This notebook follows a 75-residue designed miniprotein as it is mutated against a DUF3768 domain-containing protein; the label DUF marks a domain of unknown function. The target sequence shown may be one domain of the whole protein.

Target: MPMLAEDNFAVDFSCTTCGTIINALTGPSHCPQCQAAAPDHGFPTAEAVKIAEQNDRFRAGLLKGNASDLRGQVVVTSAVNGMGRDFLTSALMAVAGDSTFTPDNDPYGDHGFGTVTVLTVRLFWKIDLYDEQLVYGSPAPANPAVTRRVLTIMFPSDY

Starting binder: MKVFHGFFDILDIEDRKVSAEDLDGNEYEFELDDEMLEEFEELVEEFGLGSLMFVYYYEENGKYYVVNVQPVREI

Predicted complex (target, then binder):
């Protein structure tokens, strides 16, 4: 039997203007609390907002130490690593400090990809969410207890 | 409990302890519970001594204890 979308599978969305949670079967066009229109890519799900907060802490934790509850690793490409330890340290700090997200550059609202500039060099970063064995995608990405993060730092040509 | 953090080069593992060096060259010795010992042994077997790791730790009775570790590794 197919599980129909209407079979009580409403999803929590988060209003990007006022923060209220909107439980609905599909993405609402307006917030019922504050009447704001949804952005071009719709309101994010509450799950995506939670993932974004954890992703931000995983990166910012490299500076602030506020992510001891988040498990994972940092991966750099051989090209990035080949720039030397000082460059690597600068790249880690730049990625840790990146907070520039908009609906256009982060359409799902989960803060899973970005760019930074180190000295004059542009780098990409991404976070992938895996199960505890780093084999498959996480069974519950917003739950740190079953999720390991892989933050990858790379040149655009490595992407 | 206050949790500290930092980047460390891993110098050695012996007797359920990790010898490490921060980026300024200060030497540390971390105590490992069973979970962290297994994690560090696997990481060192895969990536070798001298690998860079980001470590969360706390201090109690003059000793440092690891609560989380994230390797920084090349792909």
């Amino acid at each position: 039997m197919p599980m129909l979308a209407e079979d009580n599978f409403a999803v929590d969305f988060s209003c990007t203007t006022c923060g209220t949670i909107i439980n609905a079967l599909t993405g609402p066009s307006h917030c019922p609390q504050c009447q704001a229109a949804a952005p071009d890519h719709g309101f994010p799900t509450a799950e995506a907002v939670k993932i974004a907060e954890q992703n931000d802490r995983f990166r910012a934790g490299l500076l602030k130490g506020n992510a001891s509850d988040l498990r994972g690793q940092v991966v750099v490409t051989s090209a990035v690593n080949g720039m030397g330890r000082d460059f690597l340290t600068s790249a880690l700090m730049a990625v840790a400090g990146d907070s520039t997200f908009t609906p256009d550059n982060d359409p799902y609202g989960d803060h899973g990809f970005g760019t930074v500039t180190v000295l004059t060099v542009r780098l990409f970063w991404k976070i992938d969410l895996y199960d505890e064995q780093l084999v498959y995608g996480s069974p519950a990405p917003a739950n740190p207890a079953v999720t390991r993060r892989v933050l990858t730092i790379m040149f655009p040509s490595d992407y | 409990m206050k949790v500290f953090h930092g980047f460390f080069d891993i110098l050695d593992i012996e007797d359920r302890k990790v010898s490490a060096e921060d980026l300024d060259g200060n030497e540390y010795e971390f105590e490992l519970d069973d979970e962290m010992l297994e994690e560090f042994e696997e990481l060192v077997e895969e990536f070798g001594l001298g690998s860079l790791m980001f470590v969360y730790y706390y201090e109690e009775n003059g000793k440092y204890y690891v609560v989380n570790v994230q390797p920084v590794r090349e792909i």

The site combines two helical stretches, a strand and connecting loops. Target Phe58, Leu62, Leu92 and Met93 offer hydrophobic surface, Arg85 offers positive charge, and the strand running from Gly72 to Thr77 can pair with a binder strand. In the starting model, binder Phe7 packs on Leu62, Leu92 and Met93, binder Asp9 forms a salt bridge with Arg85, and binder residues 71 to 75 run along the target strand. All structures and effects here are computed, not measured: each effect comes from comparing a structure prediction model's interface scores before and after a change.

Each round starts from the parent sequence, meaning the best design so far.

Round 1: Ile75Asn

Binding to the target is what is examined for the Ile75Asn variant, and the predicted result is a clear gain over the parent sequence. Residue 75 sits in the binder's last strand. Ile75 packs on target Val75 and Thr77 and pairs through its backbone with Val76. Asn75 keeps the pairing and the Val75 contact but gives up Thr77, while neighboring binder Glu74 gains a hydrogen bond to target Ser78. The inference is that a polar side chain suits this position better than a greasy one. Ile75Asn is carried forward.

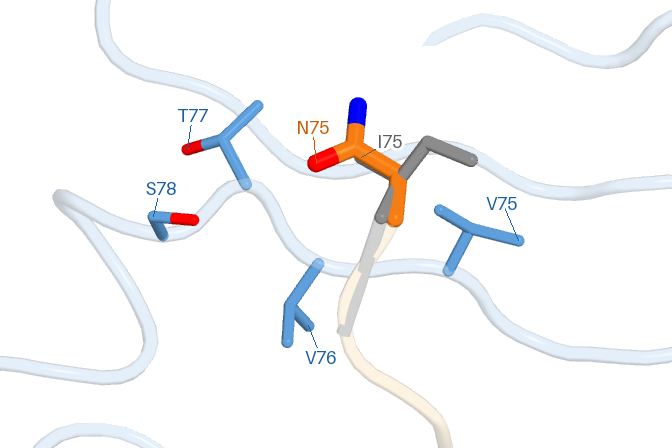
Ile75Asn in close-up, with the old side chain in gray, the new one in orange, and target Val75, Val76, Thr77 and Ser78 in blue. The close-ups each come from a single predicted structure, whose polar contacts are dashed; only those that persist from model to model count as bonds in the text.

Round 2: Gly6Met

It is binding to the target that is assessed for the Gly6Met variant; the variant is predicted to bind far less strongly than the parent sequence. Gly6, in the binder's first strand, has no lasting contact with the target. Met6 packs on target Leu63, Lys64 and Gly65, but the whole binder shifts. Binder His5 trades its hydrogen bond to the backbone of Leu63 for one to Phe58, and binder Phe7 loses Met93. Probably the added bulk is hard to accommodate where glycine had no side chain. The parent sequence stays.

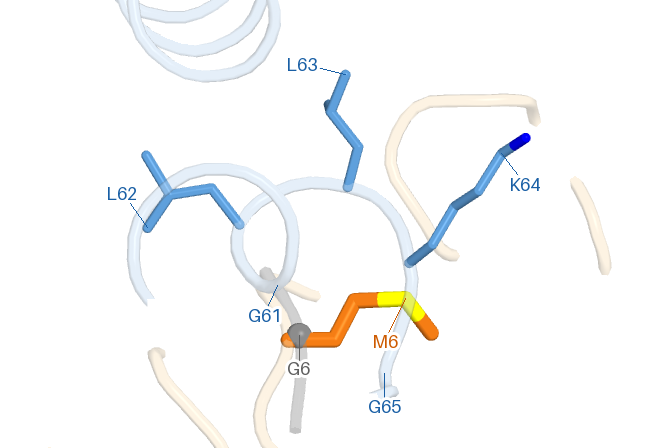
Gly6Met beside target Gly61, Leu62, Leu63, Lys64 and Gly65, with the old binder laid onto the new pose.

Round 3: Asn68Phe

Introduce Asn68Phe and what you get is a large predicted decline in binding. In the parent, the side chain of binder Asn68, in strand 5, hydrogen-bonds to the backbone of target Ser68 and Leu70 and also packs on Ser68. The model gives Phe68 no dependable placement, so its new contacts cannot be read. A likely reason is that phenylalanine's side chain cannot form hydrogen bonds of this kind. Asn68 is kept.

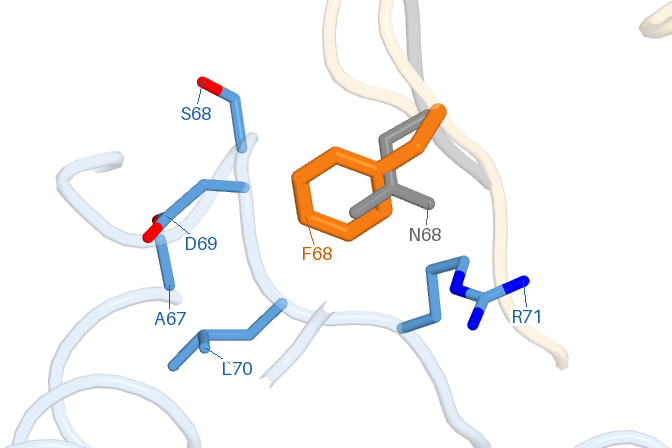
Asn68Phe laid onto the earlier design's pose, near target Ala67, Ser68, Asp69, Leu70 and Arg71.

Round 4: Val3Thr, Phe7Pro, Phe54His and Val72Met

Probably, Val3Thr, Phe7Pro, Phe54His and Val72Met together leave the binder binding the target far less tightly, by prediction. Pro7 touches only target Leu63, where Phe7 had packed on Leu62, Leu92 and Met93. His54 exchanges Gly61 and Leu62 for Val74. Met72 keeps Val74 and adds Leu92 and backbone pairing with Val76; Thr3 gains backbone pairing with Ala67. The binder shifts, and its Glu39 loses a salt bridge with target Arg148. Losing the large aromatic at position 7 may contribute, but the four mutations cannot be separated. None is kept.

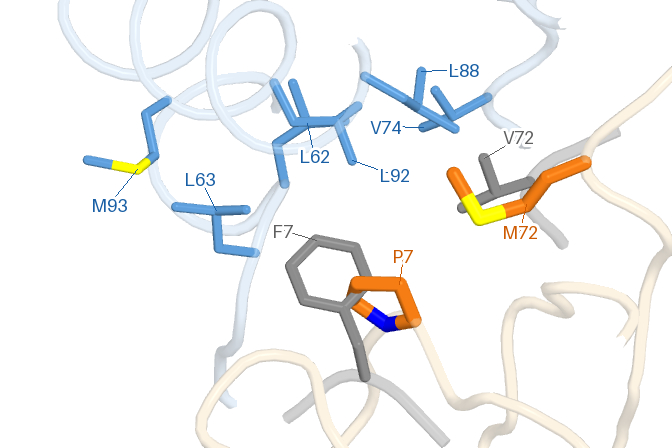
Val72Met and Phe7Pro, drawn with target Leu62, Leu63, Val74, Leu88, Leu92 and Met93.

Round 5: Asp24Glu

Once Asp24Glu is made, the interaction with the target is predicted to be severely undermined. Asp24 lies in a binder loop and has no steady contact; Glu24 only grazes target Met93. The changes are elsewhere: binder His5 moves onto target Phe58 and Gly61, losing its bond to the backbone of Leu63, while binder Phe7 loses Met93 and Glu39 loses Arg148. Both side chains are acidic and differ little in length, so the direct contacts do not explain so large an effect. Asp24 remains.

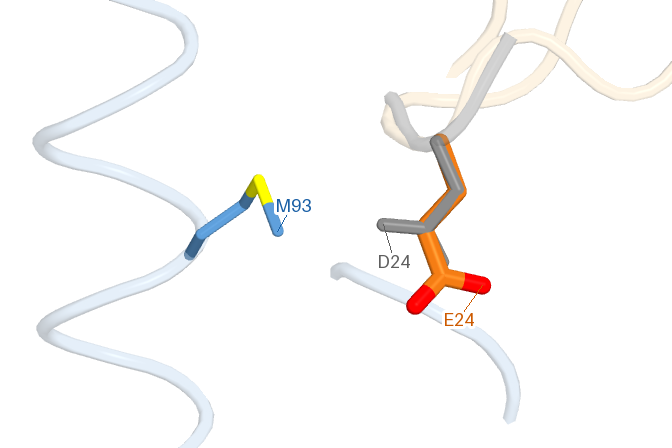
Asp24Glu near target Met93, with the old binder laid onto the new pose.

Round 6: Glu39Asp, Leu52Phe, Tyr56Thr and Val69Pro

When Glu39Asp, Leu52Phe, Tyr56Thr and Val69Pro are introduced into the parent sequence, binding to the target is predicted to be greatly weakened. Asp39 loses the salt bridge with target Arg148, and Phe52 loses Leu52's packing on Arg85. Tyr56 had covered target Gly65, Ala67 and Ser68; Thr56 packs on Leu63 instead and hydrogen-bonds to the backbone of Leu62. Pro69 has no steady contact, and the binder shifts. Threonine's smaller surface at position 56 may matter, though no single mutation can be blamed. The parent sequence is unchanged.

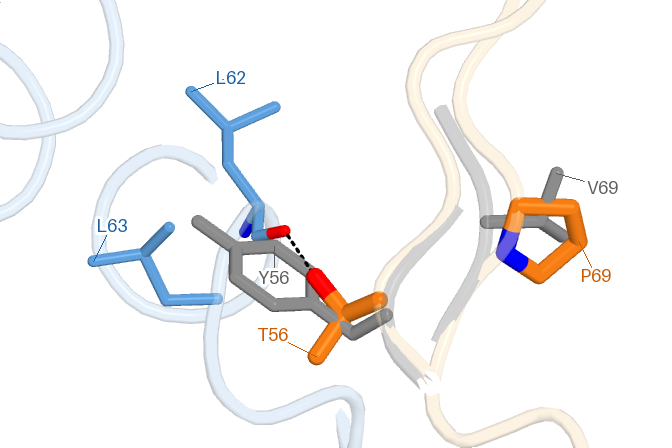
Tyr56Thr and Val69Pro by target Leu62 and Leu63, with the old binder laid onto the new pose.

Round 7: Phe7Ala, Glu39Val, Gln70Arg and Glu74Ala

Binding to the target is what is examined for the variant with Phe7Ala, Glu39Val, Gln70Arg and Glu74Ala, and the predicted result is a large loss relative to the parent sequence. In the parent, Phe7 fills the patch of target Leu62, Leu92 and Met93; Glu39 pairs with Arg148; Gln70 packs on Phe58 and Gly72 and bonds to the backbone of Leu70; Glu74 hydrogen-bonds to Ser78 and Asn81. None of the four replacements is placed reliably. Alanine at 7 and 74 removes useful side-chain surface, a plausible but unseparated cause. All four are dropped.

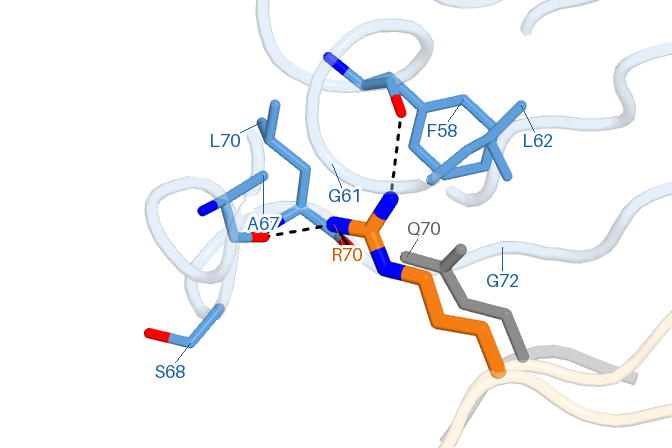
Gln70Arg among target Phe58, Gly61, Leu62, Ala67, Ser68, Leu70 and Gly72.

Round 8: Asp9Ile

It is binding to the target that is assessed for the Asp9Ile variant; the variant is predicted to bind far less strongly than the parent sequence. Asp9, in binder strand 1, forms a salt bridge with target Arg85. Ile9 makes only slight contact with the same arginine. The likely reason is charge: isoleucine has none to offer Arg85. Asp9 stays in place.

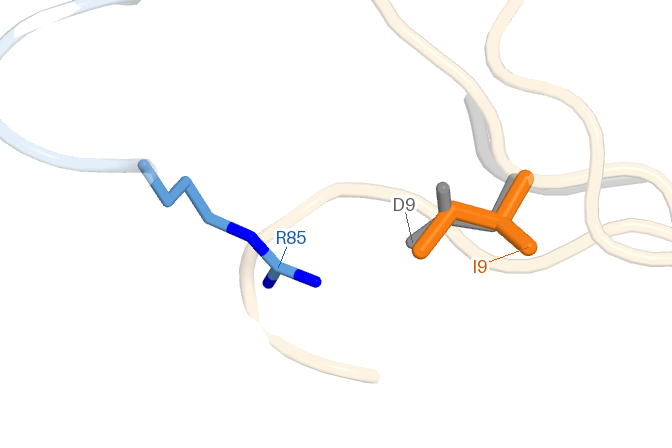
Asp9Ile facing target Arg85.

Round 9: His5Arg

Introduce His5Arg and what you get is a large predicted decline in binding. The side chain of binder His5 hydrogen-bonds to the backbone of target Leu63 and packs on Gly65. Arg5 is modelled too uncertainly for its contacts to be trusted. Arginine is longer and more strongly charged, and may not be accommodated in this sequence, but the contacts themselves cannot confirm that. His5 is retained.

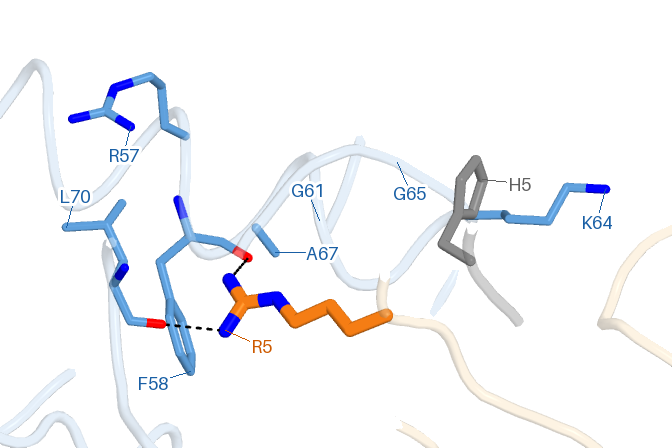
His5Arg with target Arg57, Phe58, Gly61, Lys64, Gly65, Ala67 and Leu70.

Round 10: Phe7Trp

Probably, Phe7Trp leaves the binder binding the target far less tightly, by prediction. Trp7 still packs on target Leu62 and Leu92 and adds a side-chain hydrogen bond to the backbone of Leu62. It loses Met93, however, and binder Glu74 loses its hydrogen bond to Asn81. Tryptophan's larger ring system may simply be too big for this patch. Phe7 is kept.

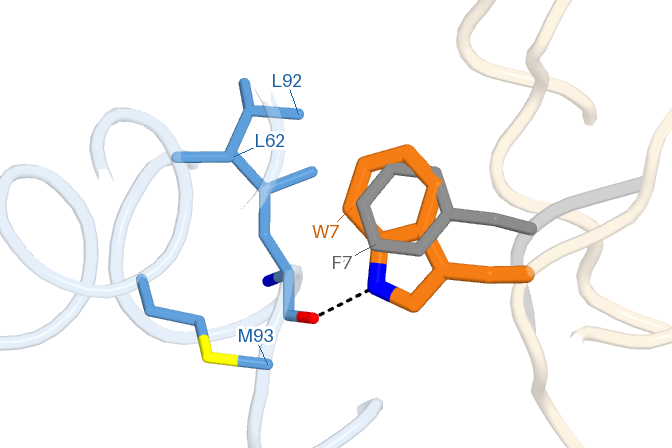
Phe7Trp against target Leu62, Leu92 and Met93.

Round 11: Asn75Val

Once Asn75Val is made, the interaction with the target is predicted to be severely undermined. Val75 keeps the backbone pairing with target Val76 and packs on both Val75 and Thr77, one more neighbor than Asn75 has. Yet the binder shifts: His5 loses the backbone of Leu63, Phe7 loses Met93, and Glu39 loses Arg148. As with isoleucine here, extra greasy contact does not compensate, which suggests that polarity matters at this position. Asn75 remains.

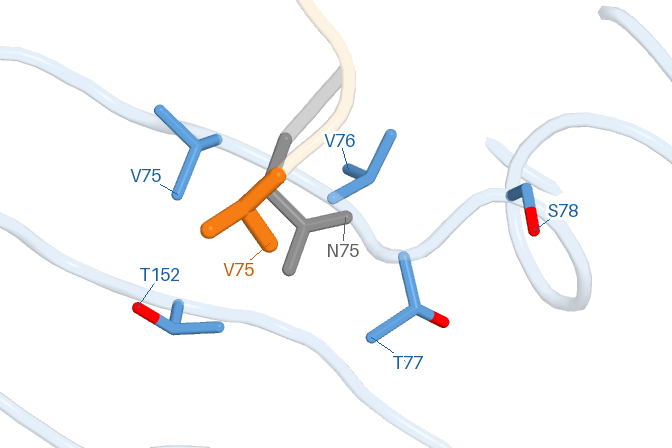
Asn75Val alongside target Val75, Val76, Thr77, Ser78 and Thr152.

Round 12: Leu23Lys, Gln70Glu, Pro71Lys and Glu74Ala

When Leu23Lys, Gln70Glu, Pro71Lys and Glu74Ala are introduced into the parent sequence, binding to the target is predicted to be greatly weakened. Before the change, Leu23 lightly touches target Arg85, Gln70 contacts Phe58, Leu70 and Gly72, Pro71 packs on Gln73 and pairs with Val74, and Glu74 bonds to Ser78 and Asn81. None of the new side chains settles into a trustworthy position. Putting lysine near Arg85 sets two positive charges close together, a possible factor among four. The parent sequence stands.

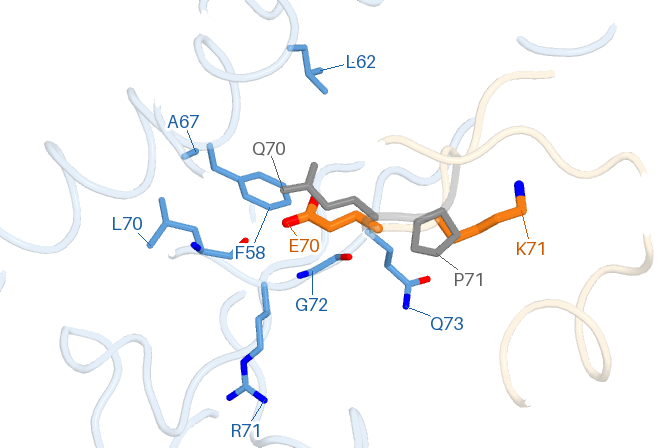
Gln70Glu and Pro71Lys laid onto the earlier design's pose, with target Phe58, Leu62, Ala67, Leu70, Arg71, Gly72 and Gln73.

Round 13: Phe7Ile

Binding to the target is what is examined for the Phe7Ile variant, and the predicted result is a large loss relative to the parent sequence. Ile7 packs on target Leu62 and Leu92 and gains backbone pairing with Leu62, but it no longer reaches Met93. The binder shifts, costing His5 its contacts with Leu63 and Gly65 and Glu39 its salt bridge with Arg148. Isoleucine is greasy but smaller and not aromatic, so it probably fills the patch less well. Phe7 stays.

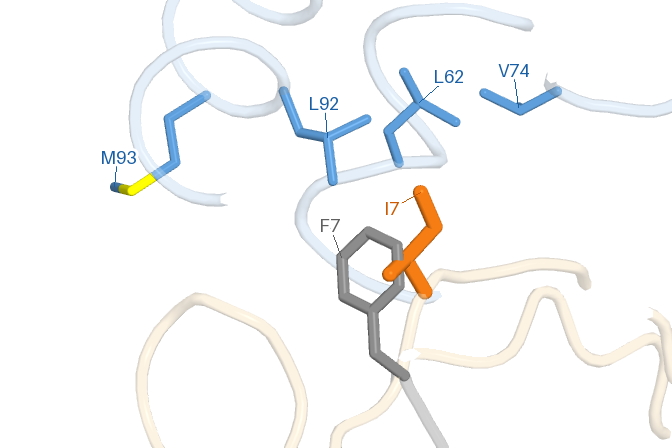
Phe7Ile near target Leu62, Val74, Leu92 and Met93.

Round 14: Leu23Asn

It is binding to the target that is assessed for the Leu23Asn variant; the variant is predicted to bind far less strongly than the parent sequence. Leu23, in a binder loop, makes only slight contact with target Arg85, and Asn23 has no reliable placement. Asparagine is more polar than leucine, which may suit this spot poorly, but so small a contact does not account for so large a loss. Leu23 is retained.

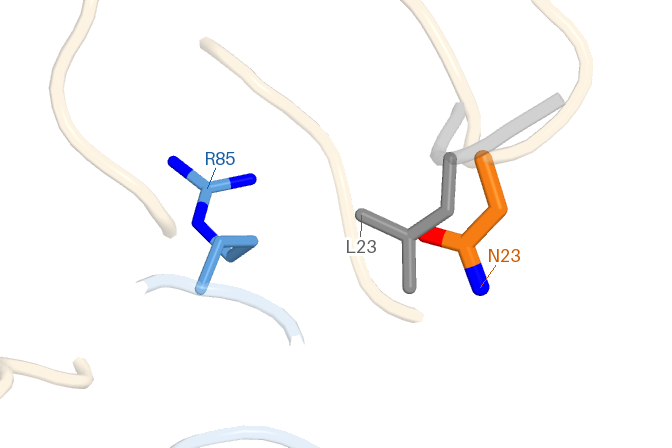
Leu23Asn laid onto the earlier design's pose, near target Arg85.

Round 15: His5Arg, Leu52Phe, Arg73Phe and Glu74Val

Introduce His5Arg, Leu52Phe, Arg73Phe and Glu74Val together and what you get is a clear predicted improvement in binding. The binder shifts. Arg5's side chain now hydrogen-bonds to the backbone of target Phe58, Gly61 and Leu62, and it packs on Phe58, Leu62 and Ala67. Phe52 packs on Arg85 and Thr89; Phe73 packs on Gln73 and Val75; Val74 replaces hydrogen bonds to Ser78 and Asn81 with packing alone. Binder Val3 gains backbone bonds to Ala67 and Ser68, while Glu39 loses Arg148. His5Arg alone is predicted to weaken binding, so its benefit appears to depend on its companions; which ones is not isolated. All four are carried forward.

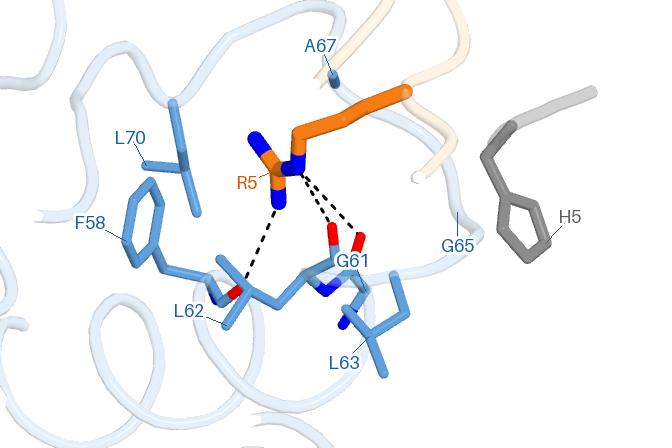
His5Arg with target Phe58, Gly61, Leu62, Leu63, Gly65, Ala67 and Leu70.

Round 16: Arg5Leu, Phe52Ala, Phe73Tyr and Asn75Ile

Probably, Arg5Leu, Phe52Ala, Phe73Tyr and Asn75Ile together leave the binder binding the target far less tightly, by prediction. Leu5 loses every steady contact Arg5 had, and Ala52 loses Arg85 and Thr89. Binder Val3 also loses its backbone bonds to Ala67 and Ser68. Tyr73 and Ile75 keep the contacts of the residues they replace. Leucine cannot supply arginine's side-chain hydrogen bonds, a probable contributor, though the shares remain unknown. The parent sequence is kept.

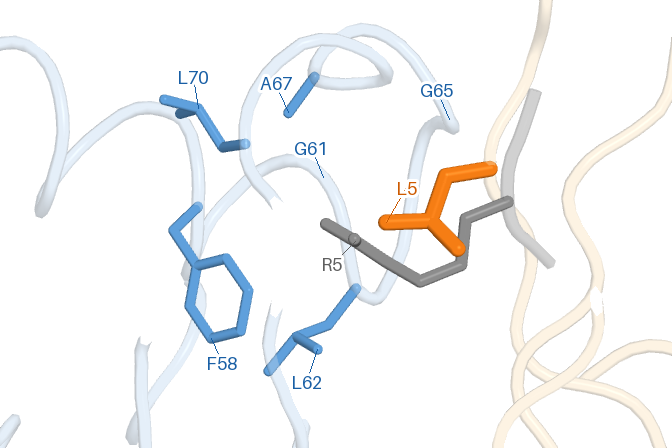
Arg5Leu beside target Phe58, Gly61, Leu62, Gly65, Ala67 and Leu70.

Round 17: Val3Tyr, Arg5Tyr, Gly50Gln and Phe73Ile

Once Val3Tyr, Arg5Tyr, Gly50Gln and Phe73Ile are made, the interaction with the target is predicted to be severely undermined. Tyr5 hydrogen-bonds to the backbone of target Arg57 and Phe58 but no longer to Gly61 or Leu62. Tyr3 packs on Ser68 without Val3's backbone bonds, and Gln50 loses Gly50's backbone bond to Arg85. Ile73 keeps Phe73's contacts. Bulk in place of glycine at position 50 may contribute, but the mutations are not separated. None is adopted.

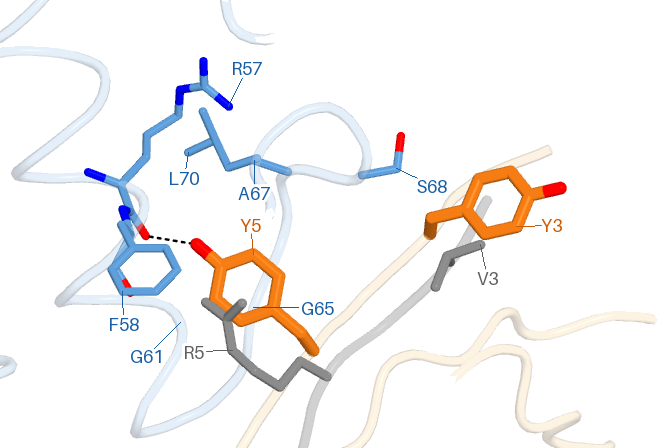
Arg5Tyr and Val3Tyr around target Arg57, Phe58, Gly61, Gly65, Ala67, Ser68 and Leu70.

Round 18: Arg5Gln, Gly6Met, Arg16Asn and Phe73Leu

When Arg5Gln, Gly6Met, Arg16Asn and Phe73Leu are introduced into the parent sequence, binding to the target is predicted to be greatly weakened. Gln5 keeps its side-chain bond to the backbone of Phe58 but loses those to Gly61 and Leu62. Met6 packs on target Leu63 and Lys64, while binder Phe7 gives up its contacts with Leu63. Position 16 has no steady contact either way, and Leu73 keeps Phe73's contacts. Glutamine's shorter, uncharged side chain may be a poorer substitute for arginine, but the effect belongs to the group. The parent sequence is unchanged.

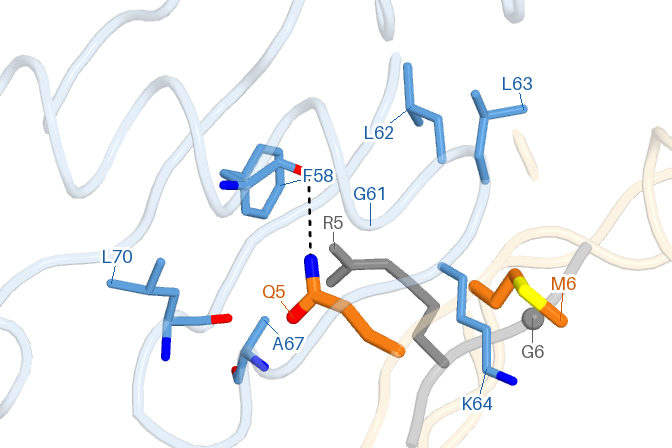
Arg5Gln and Gly6Met with target Phe58, Gly61, Leu62, Leu63, Lys64, Ala67 and Leu70.

The overall best is the Round 15 design, which carries His5Arg, Leu52Phe, Arg73Phe, Glu74Val and Ile75Asn. It is predicted to bind far more strongly than the starting binder.

Final binder: MKVFRGFFDILDIEDRKVSAEDLDGNEYEFELDDEMLEEFEELVEEFGLGSFMFVYYYEENGKYYVVNVQPVFVN

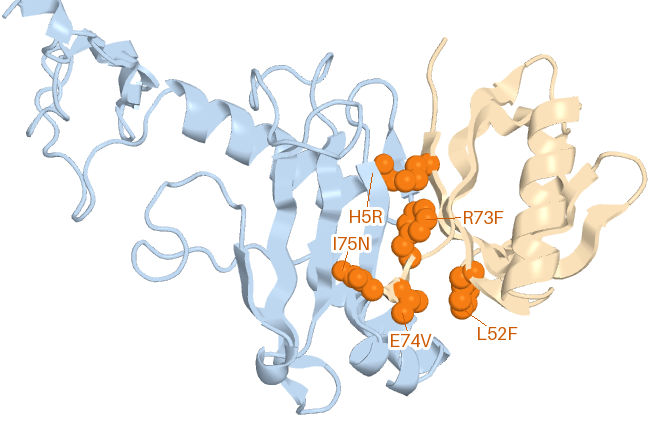
The whole final complex, with the target in pale blue, the binder in pale orange, and the side chains that differ from the start as orange spheres.

What this target wants from a binder

The predictions favor an acidic residue at binder position 9 to meet target Arg85, and phenylalanine at position 7 against the Leu63 and Leu92 surface; tryptophan and isoleucine both fare far worse there. They favor asparagine at position 75, where valine alone is a large loss, and asparagine at position 68 over phenylalanine.

Arginine at position 5 reaches the backbone of target Phe58, Gly61 and Leu62, but is favored only alongside phenylalanine at 52 and 73 and valine at 74. The separate value of those three is untested. Phenylalanine at 52 also appears in a losing group, so it is no guarantee by itself.

What to avoid is bulk at Gly6, a polar replacement for Leu23, and even the small change from Asp24 to glutamate, whose cost the contacts leave unexplained. Backbone pairing with target Val74 and Val76 is worth preserving, but it is not sufficient: several variants keep it and are still predicted to bind far less well.